# Workshop: Reading a Nanobody Interface on the Sporulation Protein YabP

The chain of this target ends in a tryptophan, a broad, flat, greasy side chain that gives a binder a large surface to lean on. The target is the sporulation protein YabP from Alicyclobacillaceae, possibly one domain of it. The binder is a nanobody, numbered straight along its chain.

Target sequence: MSDASVHHVQLENRQRAEITGVTSVESFDITEFTLTTSAGVLQVHGADLHMKHLDLESGHVIIEGLVTGMQYLPESKKKRGLTTRLKW

Starting binder sequence: QVQLVESVGGLVQPGDSLRLSCAASGPTSRIKSIAWFRQVPGKEREFVSHIYVFGMTNYADSVEGRFTISRDSAKRTVYLQMNTLAPEDTAAYYCAADTGRGIRGRKPENFDSWGQGTLVTVSS

Predicted structure:
Amino acid sequence: MSDASVHHVQLENRQRAEITGVTSVESFDITEFTLTTSAGVLQVHGADLHMKHLDLESGHVIIEGLVTGMQYLPESKKKRGLTTRLKW
Amino acid sequence: QVQLVESVGGLVQPGDSLRLSCAASGPTSRIKSIAWFRQVPGKEREFVSHIYVFGMTNYADSVEGRFTISRDSAKRTVYLQMNTLAPEDTAAYYCAADTGRGIRGRKPENFDSWGQGTLVTVSS
């Protein structure tokens, strides 16, 4: 089924990024999140970043911390695997 | 090829508790999440709960507050504690693993390894 979720980004005081239309989280750590969205691959850069909320059924992610930048990667960019320090 | 083995289910009475386990083997470092699904004959598989590699958990509305998913990393095992069981919880329960790239949601097609299932029957 097509992805009907609209991709929105709301950045509040550079401290809270609320992002919709997210289909997967490709990687994340305290300085960078890489998200696959309905509008392309979005990279969020910052300091002390953490995932406040993750609901991939609705495509909703909240990142908190200090956001220093956001960019969309070229569409042909190869996806990375998970790069967090978390272990199974 | 991650392999998953569920514990034996059982026949219980309404209000009882039961704990299921799902033991993982093989290249378990590739696992991004483990989920429990359940299926009643003639119906599609229903998401029950999952736990991500970073510890976050989600539950279907029908089980939230009654079921708890947890893991023991040393034993490579995920548990589903099912409390306050009711006849509508009767189903075959399956564990599944997502070893794909990135973090994905609860759709069954995101899971590439599946256990064989175990039957839980709650008498009516």

Nothing here was measured: the structures are modelled, and every verdict on binding comes from a computed score of the predicted interface.

In the starting model, the target's Trp88 is covered by the binder's Ile31, Ile34, Val53, Arg71 and Val78. Binder Phe54 sits among the target's Phe28, Met51, Leu54 and Leu86. CDR3 runs beside the target's Val25 and reaches Glu57. Each trial modifies the incumbent, the best design so far, and its swaps are kept only if it ranks higher.

## Trp88 and the greasy patch beside it

### Trial 1

Problem: Comment on whether valine 53 to isoleucine (CDR2) with glycine 105 to alanine (CDR3) is predicted to favour or disfavour binding. Val53 packs on the target's Lys87 and Trp88; Gly105 only grazes Leu56 and Glu57.

Solution: The pair is predicted to disfavour binding, by a plain margin. Neither new side chain is placed reliably, and the contacts don't explain why two such small additions would hurt.

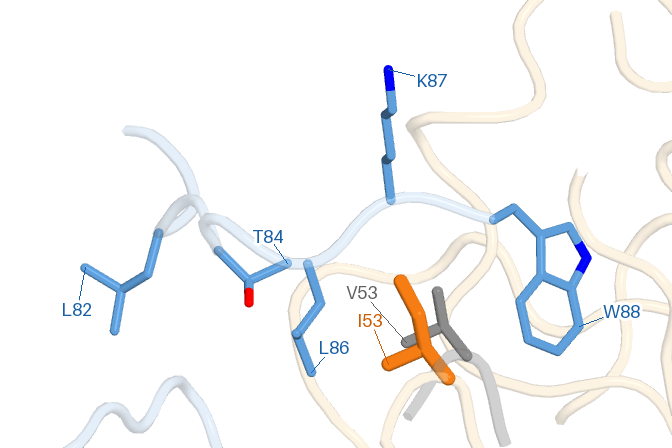
Valine 53 to isoleucine, old side chain in gray and new in orange, with target residues Leu82, Thr84, Leu86, Lys87 and Trp88 in blue. Only one of the repeated predictions is pictured each time, with dashes for its possible hydrogen bonds; only those that persist from model to model count as bonds in the text.

### Trial 2

Problem: Please excuse the basic question, but what do lysine 32 to valine, serine 33 to phenylalanine (both CDR1) and isoleucine 51 to valine (CDR2) do to predicted affinity? Lys32 packs on the target's Leu82, while Ser33 and Ile51 lightly touch Trp88.

Solution: They reduce it, and the predicted drop is large. The model can't settle the new side chains. Phenylalanine is far bulkier than serine, so crowding near Trp88 is a fair guess.

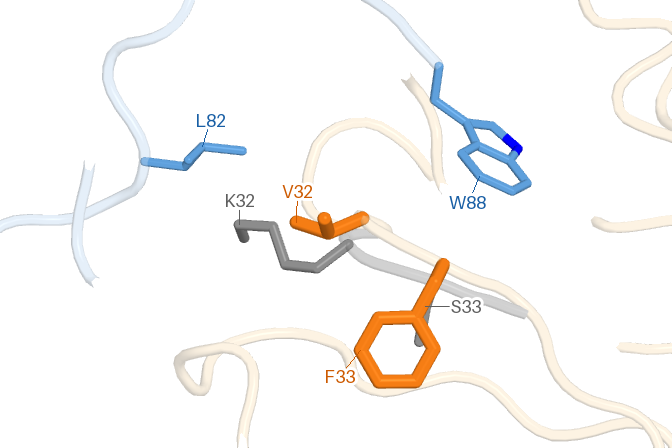
Lysine 32 to valine and serine 33 to phenylalanine, laid onto the earlier design's pose, with target residues Leu82 and Trp88.

### Trial 3

Problem: I'm deciding whether to order the variant with isoleucine 31 to leucine (CDR1), phenylalanine 54 to histidine (CDR2) and arginine 104 to phenylalanine (CDR3). Is it predicted to be better or worse than the incumbent? Ile31 packs on the target's Trp88, Phe54 on Phe28, Met51, Leu54 and Leu86, and Arg104 brushes Ser24 and Leu56.

Solution: Worse; predicted binding falls a long way. No replacement has a dependable position, so the blame can't be divided among the three.

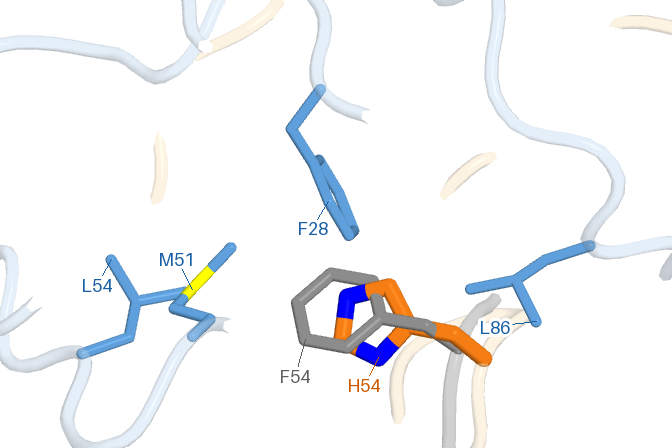
Phenylalanine 54 to histidine, laid onto the earlier design's pose, with target residues Phe28, Met51, Leu54 and Leu86.

## Around Leu54 and Glu57

### Trial 4

Problem: Imagine a binder that differs from the incumbent by methionine 56 to valine, asparagine 58 to tryptophan (both CDR2) and glycine 105 to tyrosine (CDR3). How would its predicted affinity compare? Met56 packs on the target's Leu54, Asn58 just reaches it, and Gly105 skims Leu56 and Glu57.

Solution: Much lower predicted affinity. The new contacts are unresolved. Two large aromatic rings replace smaller residues that made only light contact, so poor fit is a likely cause.

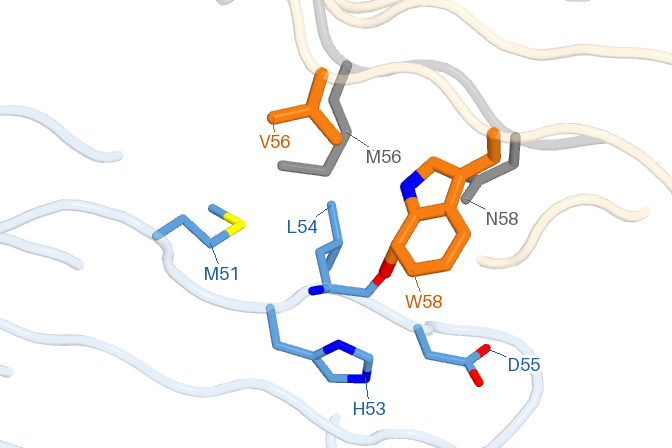
Methionine 56 to valine and asparagine 58 to tryptophan, with target residues Met51, His53, Leu54 and Asp55.

### Trial 5

Problem: Would swapping in isoleucine 31 to alanine (CDR1), arginine 101 to lysine and glycine 105 to leucine (both CDR3) improve our predicted hit? Ile31 packs on the target's Trp88, the Arg101 side chain hydrogen-bonds to the backbone of Lys79, and Gly105 slightly touches Leu56 and Glu57.

Solution: No, it's a large predicted setback, with none of the three confidently placed. Alanine offers Trp88 much less greasy surface, which may contribute.

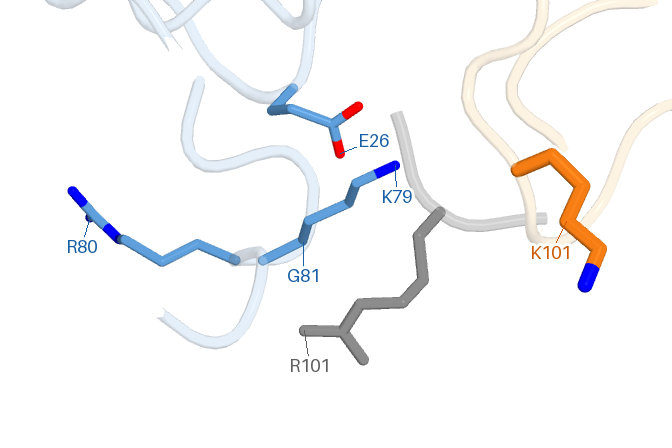
Arginine 101 to lysine, laid onto the earlier design's pose, with target residues Glu26, Lys79, Arg80 and Gly81.

### Trial 6

Problem: Comment on whether isoleucine 51 to valine with phenylalanine 54 to leucine, both in CDR2, is predicted to favour or disfavour binding. Ile51 lightly meets the target's Trp88; Phe54 packs on Phe28, Met51, Leu54 and Leu86.

Solution: It strongly disfavours binding, by prediction. The model is unsure of both side chains. Both swaps stay hydrophobic, so loss of greasy character isn't the answer, and the contacts offer no other.

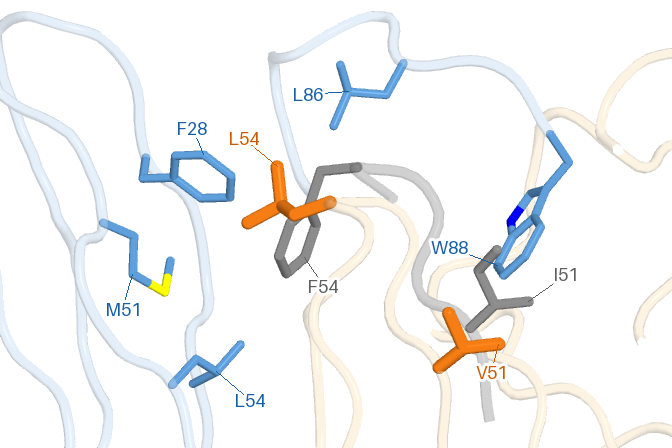
Phenylalanine 54 to leucine and isoleucine 51 to valine, with target residues Phe28, Met51, Leu54, Leu86 and Trp88.

### Trial 7

Problem: What do serine 33 to isoleucine (CDR1) and tyrosine 52 to arginine (CDR2) do to predicted affinity for the target? Ser33 grazes Trp88, and Tyr52 packs on Leu54.

Solution: They reduce it, with a large predicted loss and no firm position for either residue. Arginine brings a charge where an aromatic ring lay against greasy Leu54, probably a poor trade.

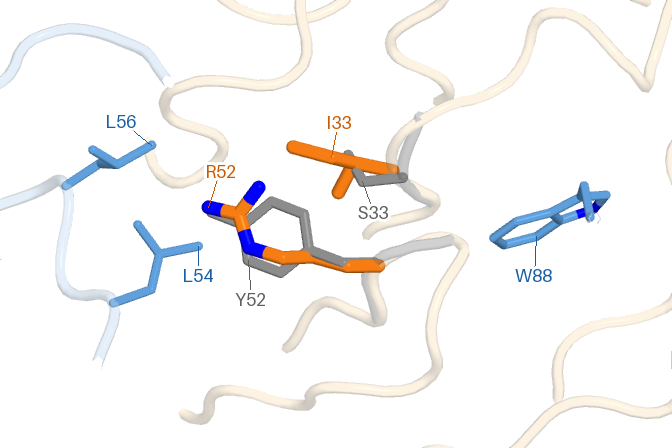
Tyrosine 52 to arginine and serine 33 to isoleucine, laid onto the earlier design's pose, with target residues Leu54, Leu56 and Trp88.

### Trial 8

Problem: Is the variant with arginine 106 to threonine and lysine 107 to tryptophan, both in CDR3, predicted to do better or worse than the incumbent? Arg106 packs on the target's Glu57, forms a salt bridge with it and hydrogen-bonds to it through its own backbone. Lys107 barely meets the same glutamate.

Solution: Worse; predicted binding drops plainly. The new contacts are uncertain, but both swaps remove positive charge facing an acidic residue, a likely cost.

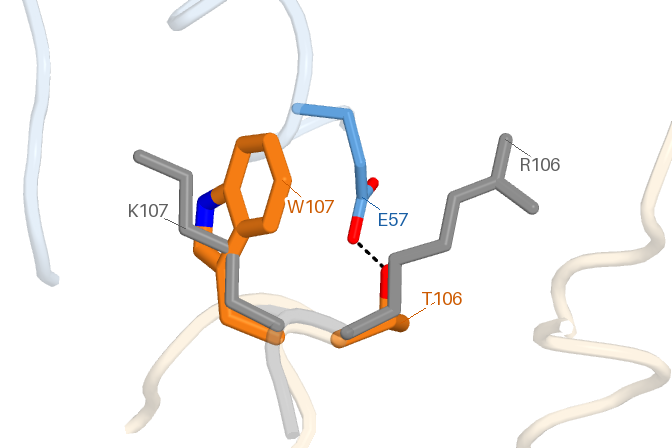
Arginine 106 to threonine and lysine 107 to tryptophan, with target residue Glu57.

## Where CDR1 and CDR2 meet the target

### Trial 9

Problem: Imagine the incumbent with isoleucine 34 to methionine (CDR1), phenylalanine 54 to leucine (CDR2) and glycine 105 to leucine (CDR3). How would its predicted affinity compare? Ile34 packs on the target's Trp88, Phe54 on Phe28, Met51, Leu54 and Leu86, and Gly105 faintly touches Leu56 and Glu57.

Solution: Far lower, by prediction, with all three side chains poorly defined. Bulk at 105 is one suspect, but nothing isolates it.

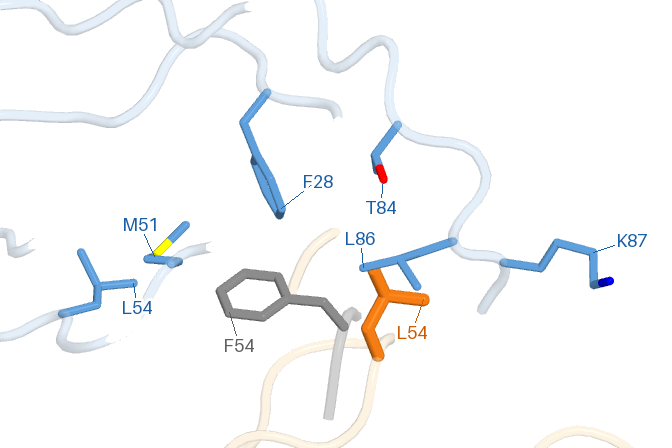
Phenylalanine 54 to leucine, laid onto the earlier design's pose, with target residues Phe28, Met51, Leu54, Thr84, Leu86 and Lys87.

### Trial 10

Problem: Would isoleucine 31 to serine (CDR1) with tyrosine 52 to serine (CDR2) improve our predicted hit? Ile31 packs on the target's Trp88 and Tyr52 on Leu54.

Solution: No, a large predicted setback, with neither serine placed securely. Small, polar serine can't replace the hydrophobic surface lost at both sites, which probably matters.

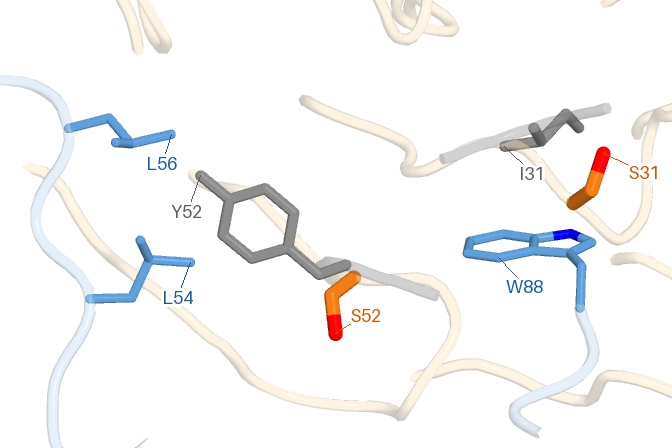
Tyrosine 52 to serine and isoleucine 31 to serine, laid onto the earlier design's pose, with target residues Leu54, Leu56 and Trp88.

### Trial 11

Problem: Comment on whether isoleucine 31 to threonine (CDR1), isoleucine 51 to aspartate and tyrosine 52 to lysine (both CDR2) are predicted to favour or disfavour binding. Ile31 packs on the target's Trp88, Ile51 lightly touches it, and Tyr52 packs on Leu54.

Solution: Together they strongly disfavour it, as modelled. The new side chains lack reliable positions. The set brings two charges to a greasy part of the interface, a plausible penalty.

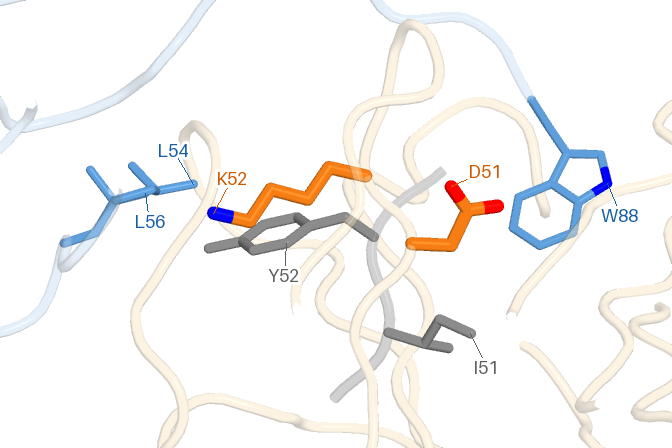
Tyrosine 52 to lysine and isoleucine 51 to aspartate, with target residues Leu54, Leu56 and Trp88.

## CDR3 beside Val25

### Trial 12

Problem: What do valine 53 to isoleucine, asparagine 58 to glutamine (both CDR2) and isoleucine 103 to leucine (CDR3) do to predicted affinity? Val53 packs on the target's Lys87 and Trp88, and Asn58 skims Leu54. Ile103 packs on Val25 and Leu82 and pairs with Val25 backbone to backbone.

Solution: They raise it, by a plain predicted margin, and this becomes the incumbent. Ile53 packs on Leu86 and Trp88, Gln58 lightly reaches Leu54, Asp55 and Glu57, and Leu103 keeps Val25 but loses Leu82. Arg101 gains a backbone-to-backbone hydrogen bond with Leu82, which may help. The trio can't be separated.

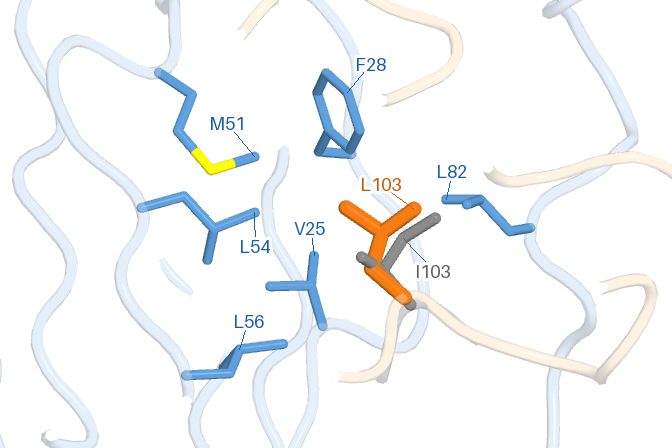
Isoleucine 103 to leucine, with target residues Val25, Phe28, Met51, Leu54, Leu56 and Leu82.

### Trial 13

Problem: I'm weighing up serine 29 to phenylalanine (CDR1), leucine 103 to glutamate and glycine 105 to arginine (both CDR3). Is this predicted to be better or worse than the incumbent? Ser29 has no steady target contact, Leu103 packs on and backbone-pairs with the target's Val25, and Gly105 brushes Leu56 and Glu57.

Solution: Worse, and by a wide predicted margin. No new contact is dependable. Glutamate brings a negative charge to the spot facing greasy Val25, a likely contributor.

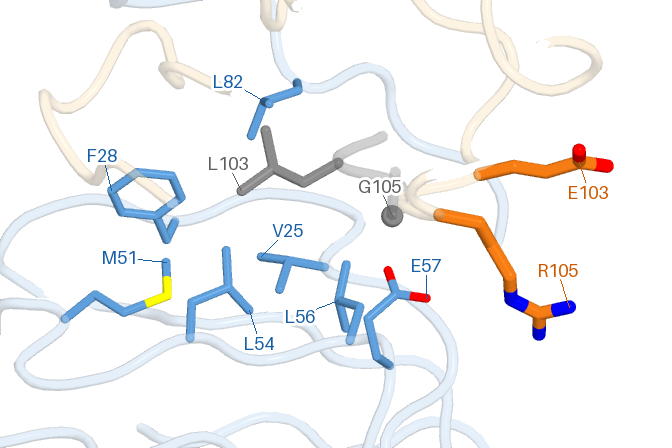
Leucine 103 to glutamate and glycine 105 to arginine, laid onto the earlier design's pose, with target residues Val25, Phe28, Met51, Leu54, Leu56, Glu57 and Leu82.

### Trial 14

Problem: Imagine the incumbent with isoleucine 31 to valine (CDR1) and glycine 105 to alanine (CDR3). How would its predicted affinity compare? Ile31 packs on the target's Trp88; Gly105 slightly touches Leu56 and Glu57.

Solution: Higher, by a plain predicted margin, so both swaps carry forward. Val31 stays on Trp88 and Ala105 now packs on Leu56. Arg71 gains a side-chain hydrogen bond to the backbone of Lys87, and Arg106 a salt bridge with Glu57. Alanine's small greasy group may suit Leu56, though the pair was tested together.

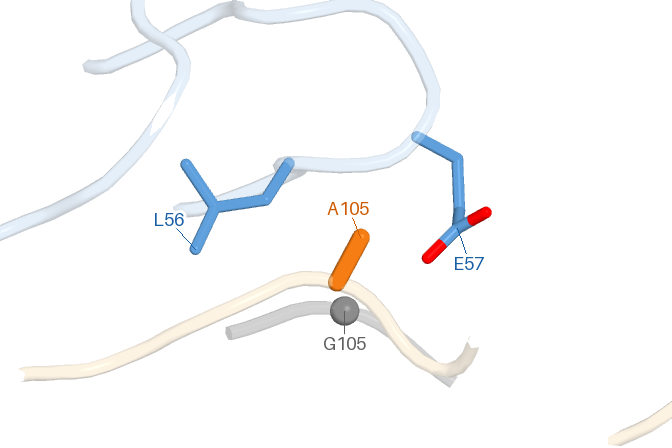
Glycine 105 to alanine, with target residues Leu56 and Glu57.

## Fine fit along CDR2, CDR3 and CDR1

### Trial 15

Problem: Would isoleucine 53 to valine (CDR2) with arginine 104 to lysine (CDR3) improve our predicted hit? Ile53 packs on the target's Leu86, Lys87 and Trp88; Arg104 lightly touches Ser24 and Leu56.

Solution: No, a large predicted setback. Val53 keeps all three partners, while Lys104 retains only a slight touch on Leu56. Elsewhere, Phe54 loses Leu54, Arg101 loses Lys79 and Leu103 loses Phe28. Those losses fit the drop, but don't show which swap caused it.

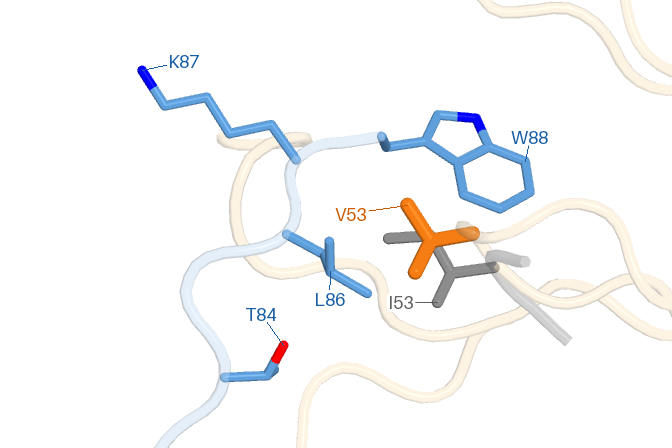
Isoleucine 53 to valine, with target residues Thr84, Leu86, Lys87 and Trp88.

### Trial 16

Problem: Comment on whether isoleucine 34 to proline (CDR1), isoleucine 51 to phenylalanine (CDR2) and glycine 102 to isoleucine (CDR3) are predicted to favour or disfavour binding. Ile34 and Ile51 pack on the target's Trp88; Gly102 just touches Val25 and Glu26.

Solution: They strongly disfavour it in the prediction, and leave no trustworthy new contacts. Added bulk at 51 and 102 may spoil a close fit.

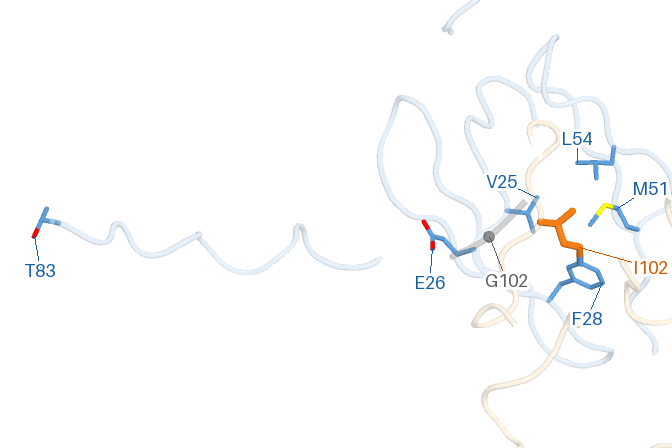
Glycine 102 to isoleucine, with target residues Val25, Glu26, Phe28, Met51, Leu54 and Thr83.

### Trial 17

Problem: What do valine 31 to asparagine and isoleucine 34 to valine, both in CDR1, do to predicted affinity? Both old residues pack on the target's Trp88.

Solution: They reduce it, with a large predicted loss and neither new residue confidently placed. Polar asparagine is probably a poor partner for Trp88's greasy face.

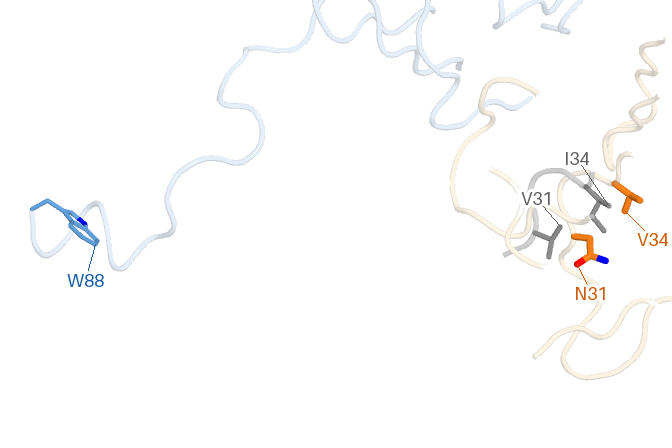
Valine 31 to asparagine and isoleucine 34 to valine, with target residue Trp88.

### Trial 18

Problem: Is the variant with isoleucine 34 to methionine (CDR1) and phenylalanine 54 to asparagine (CDR2) predicted to do better or worse than the incumbent? Ile34 packs on the target's Trp88, and Phe54 on Phe28, Met51 and Leu54.

Solution: Better, with a large predicted gain; both swaps are kept. Met34 stays on Trp88, while Asn54 keeps only Phe28. Ile53 adds Thr84 and Gln58 hydrogen-bonds to Glu57. Against that, Arg101 leaves Lys79 and lies near like-charged Arg80, and Arg106 loses its salt bridge. This mixed ledger doesn't clearly explain so large a gain.

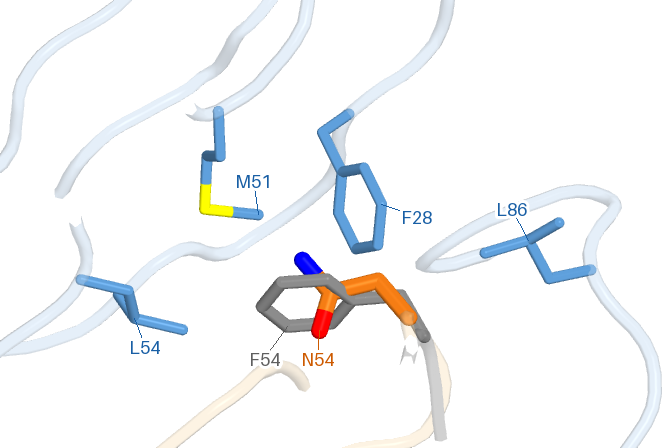
Phenylalanine 54 to asparagine, with target residues Phe28, Met51, Leu54 and Leu86.

## The whole interface

The design from trial 18 is the overall best. Its predicted binding is far stronger than the start's, and its interface is confidently modelled. It carries Val31, Met34, Ile53, Asn54, Gln58, Leu103 and Ala105.

Final binder sequence: QVQLVESVGGLVQPGDSLRLSCAASGPTSRVKSMAWFRQVPGKEREFVSHIYINGMTQYADSVEGRFTISRDSAKRTVYLQMNTLAPEDTAAYYCAADTGRGLRARKPENFDSWGQGTLVTVSS

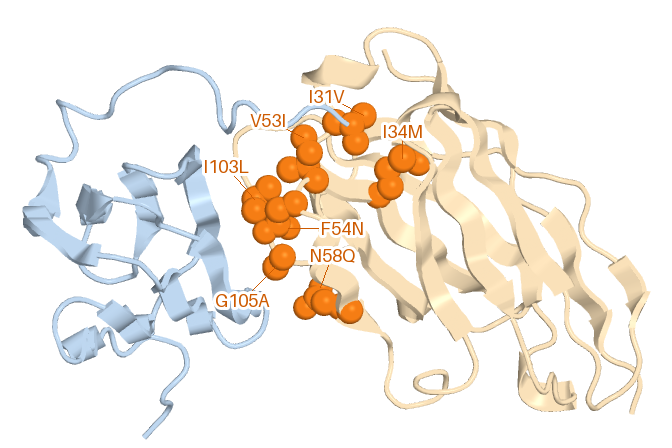
The whole final complex, target in pale blue and binder in pale orange, with the side chains that differ from the start as orange spheres.

## What this target wants from a binder

Trp88 wants hydrophobic cover. The predictions favor valine or isoleucine at binder position 31; leucine, alanine, serine, threonine and asparagine appear only in losing combinations. Methionine at 34 belongs to the best design but also to a losing one, so its value depends on company. Isoleucine at 53 carries the same caution. Every change at 51 loses, always alongside others, so isoleucine is the safer choice.

At Leu54, the predictions favor keeping Tyr52 and Met56: arginine, serine and lysine at 52 all sit in failing sets, as does valine at 56. Position 54 resists a simple rule. Asparagine wins beside Met34, while histidine and leucine lose in other company. Glutamine suits 58, near Glu57, in the predictions; tryptophan there may be too large.

In CDR3, the predictions favor a greasy residue at 103, facing Val25, and glutamate there is best avoided. Position 105 favors something small: alanine appears in both a losing and a winning pair, but tyrosine, leucine and arginine only in losing sets. Keeping Arg101, Gly102, Arg104 and Arg106 is also favored, the last for its contact with Glu57. Since every swap was tested in company, these are leanings to test singly, not settled rules.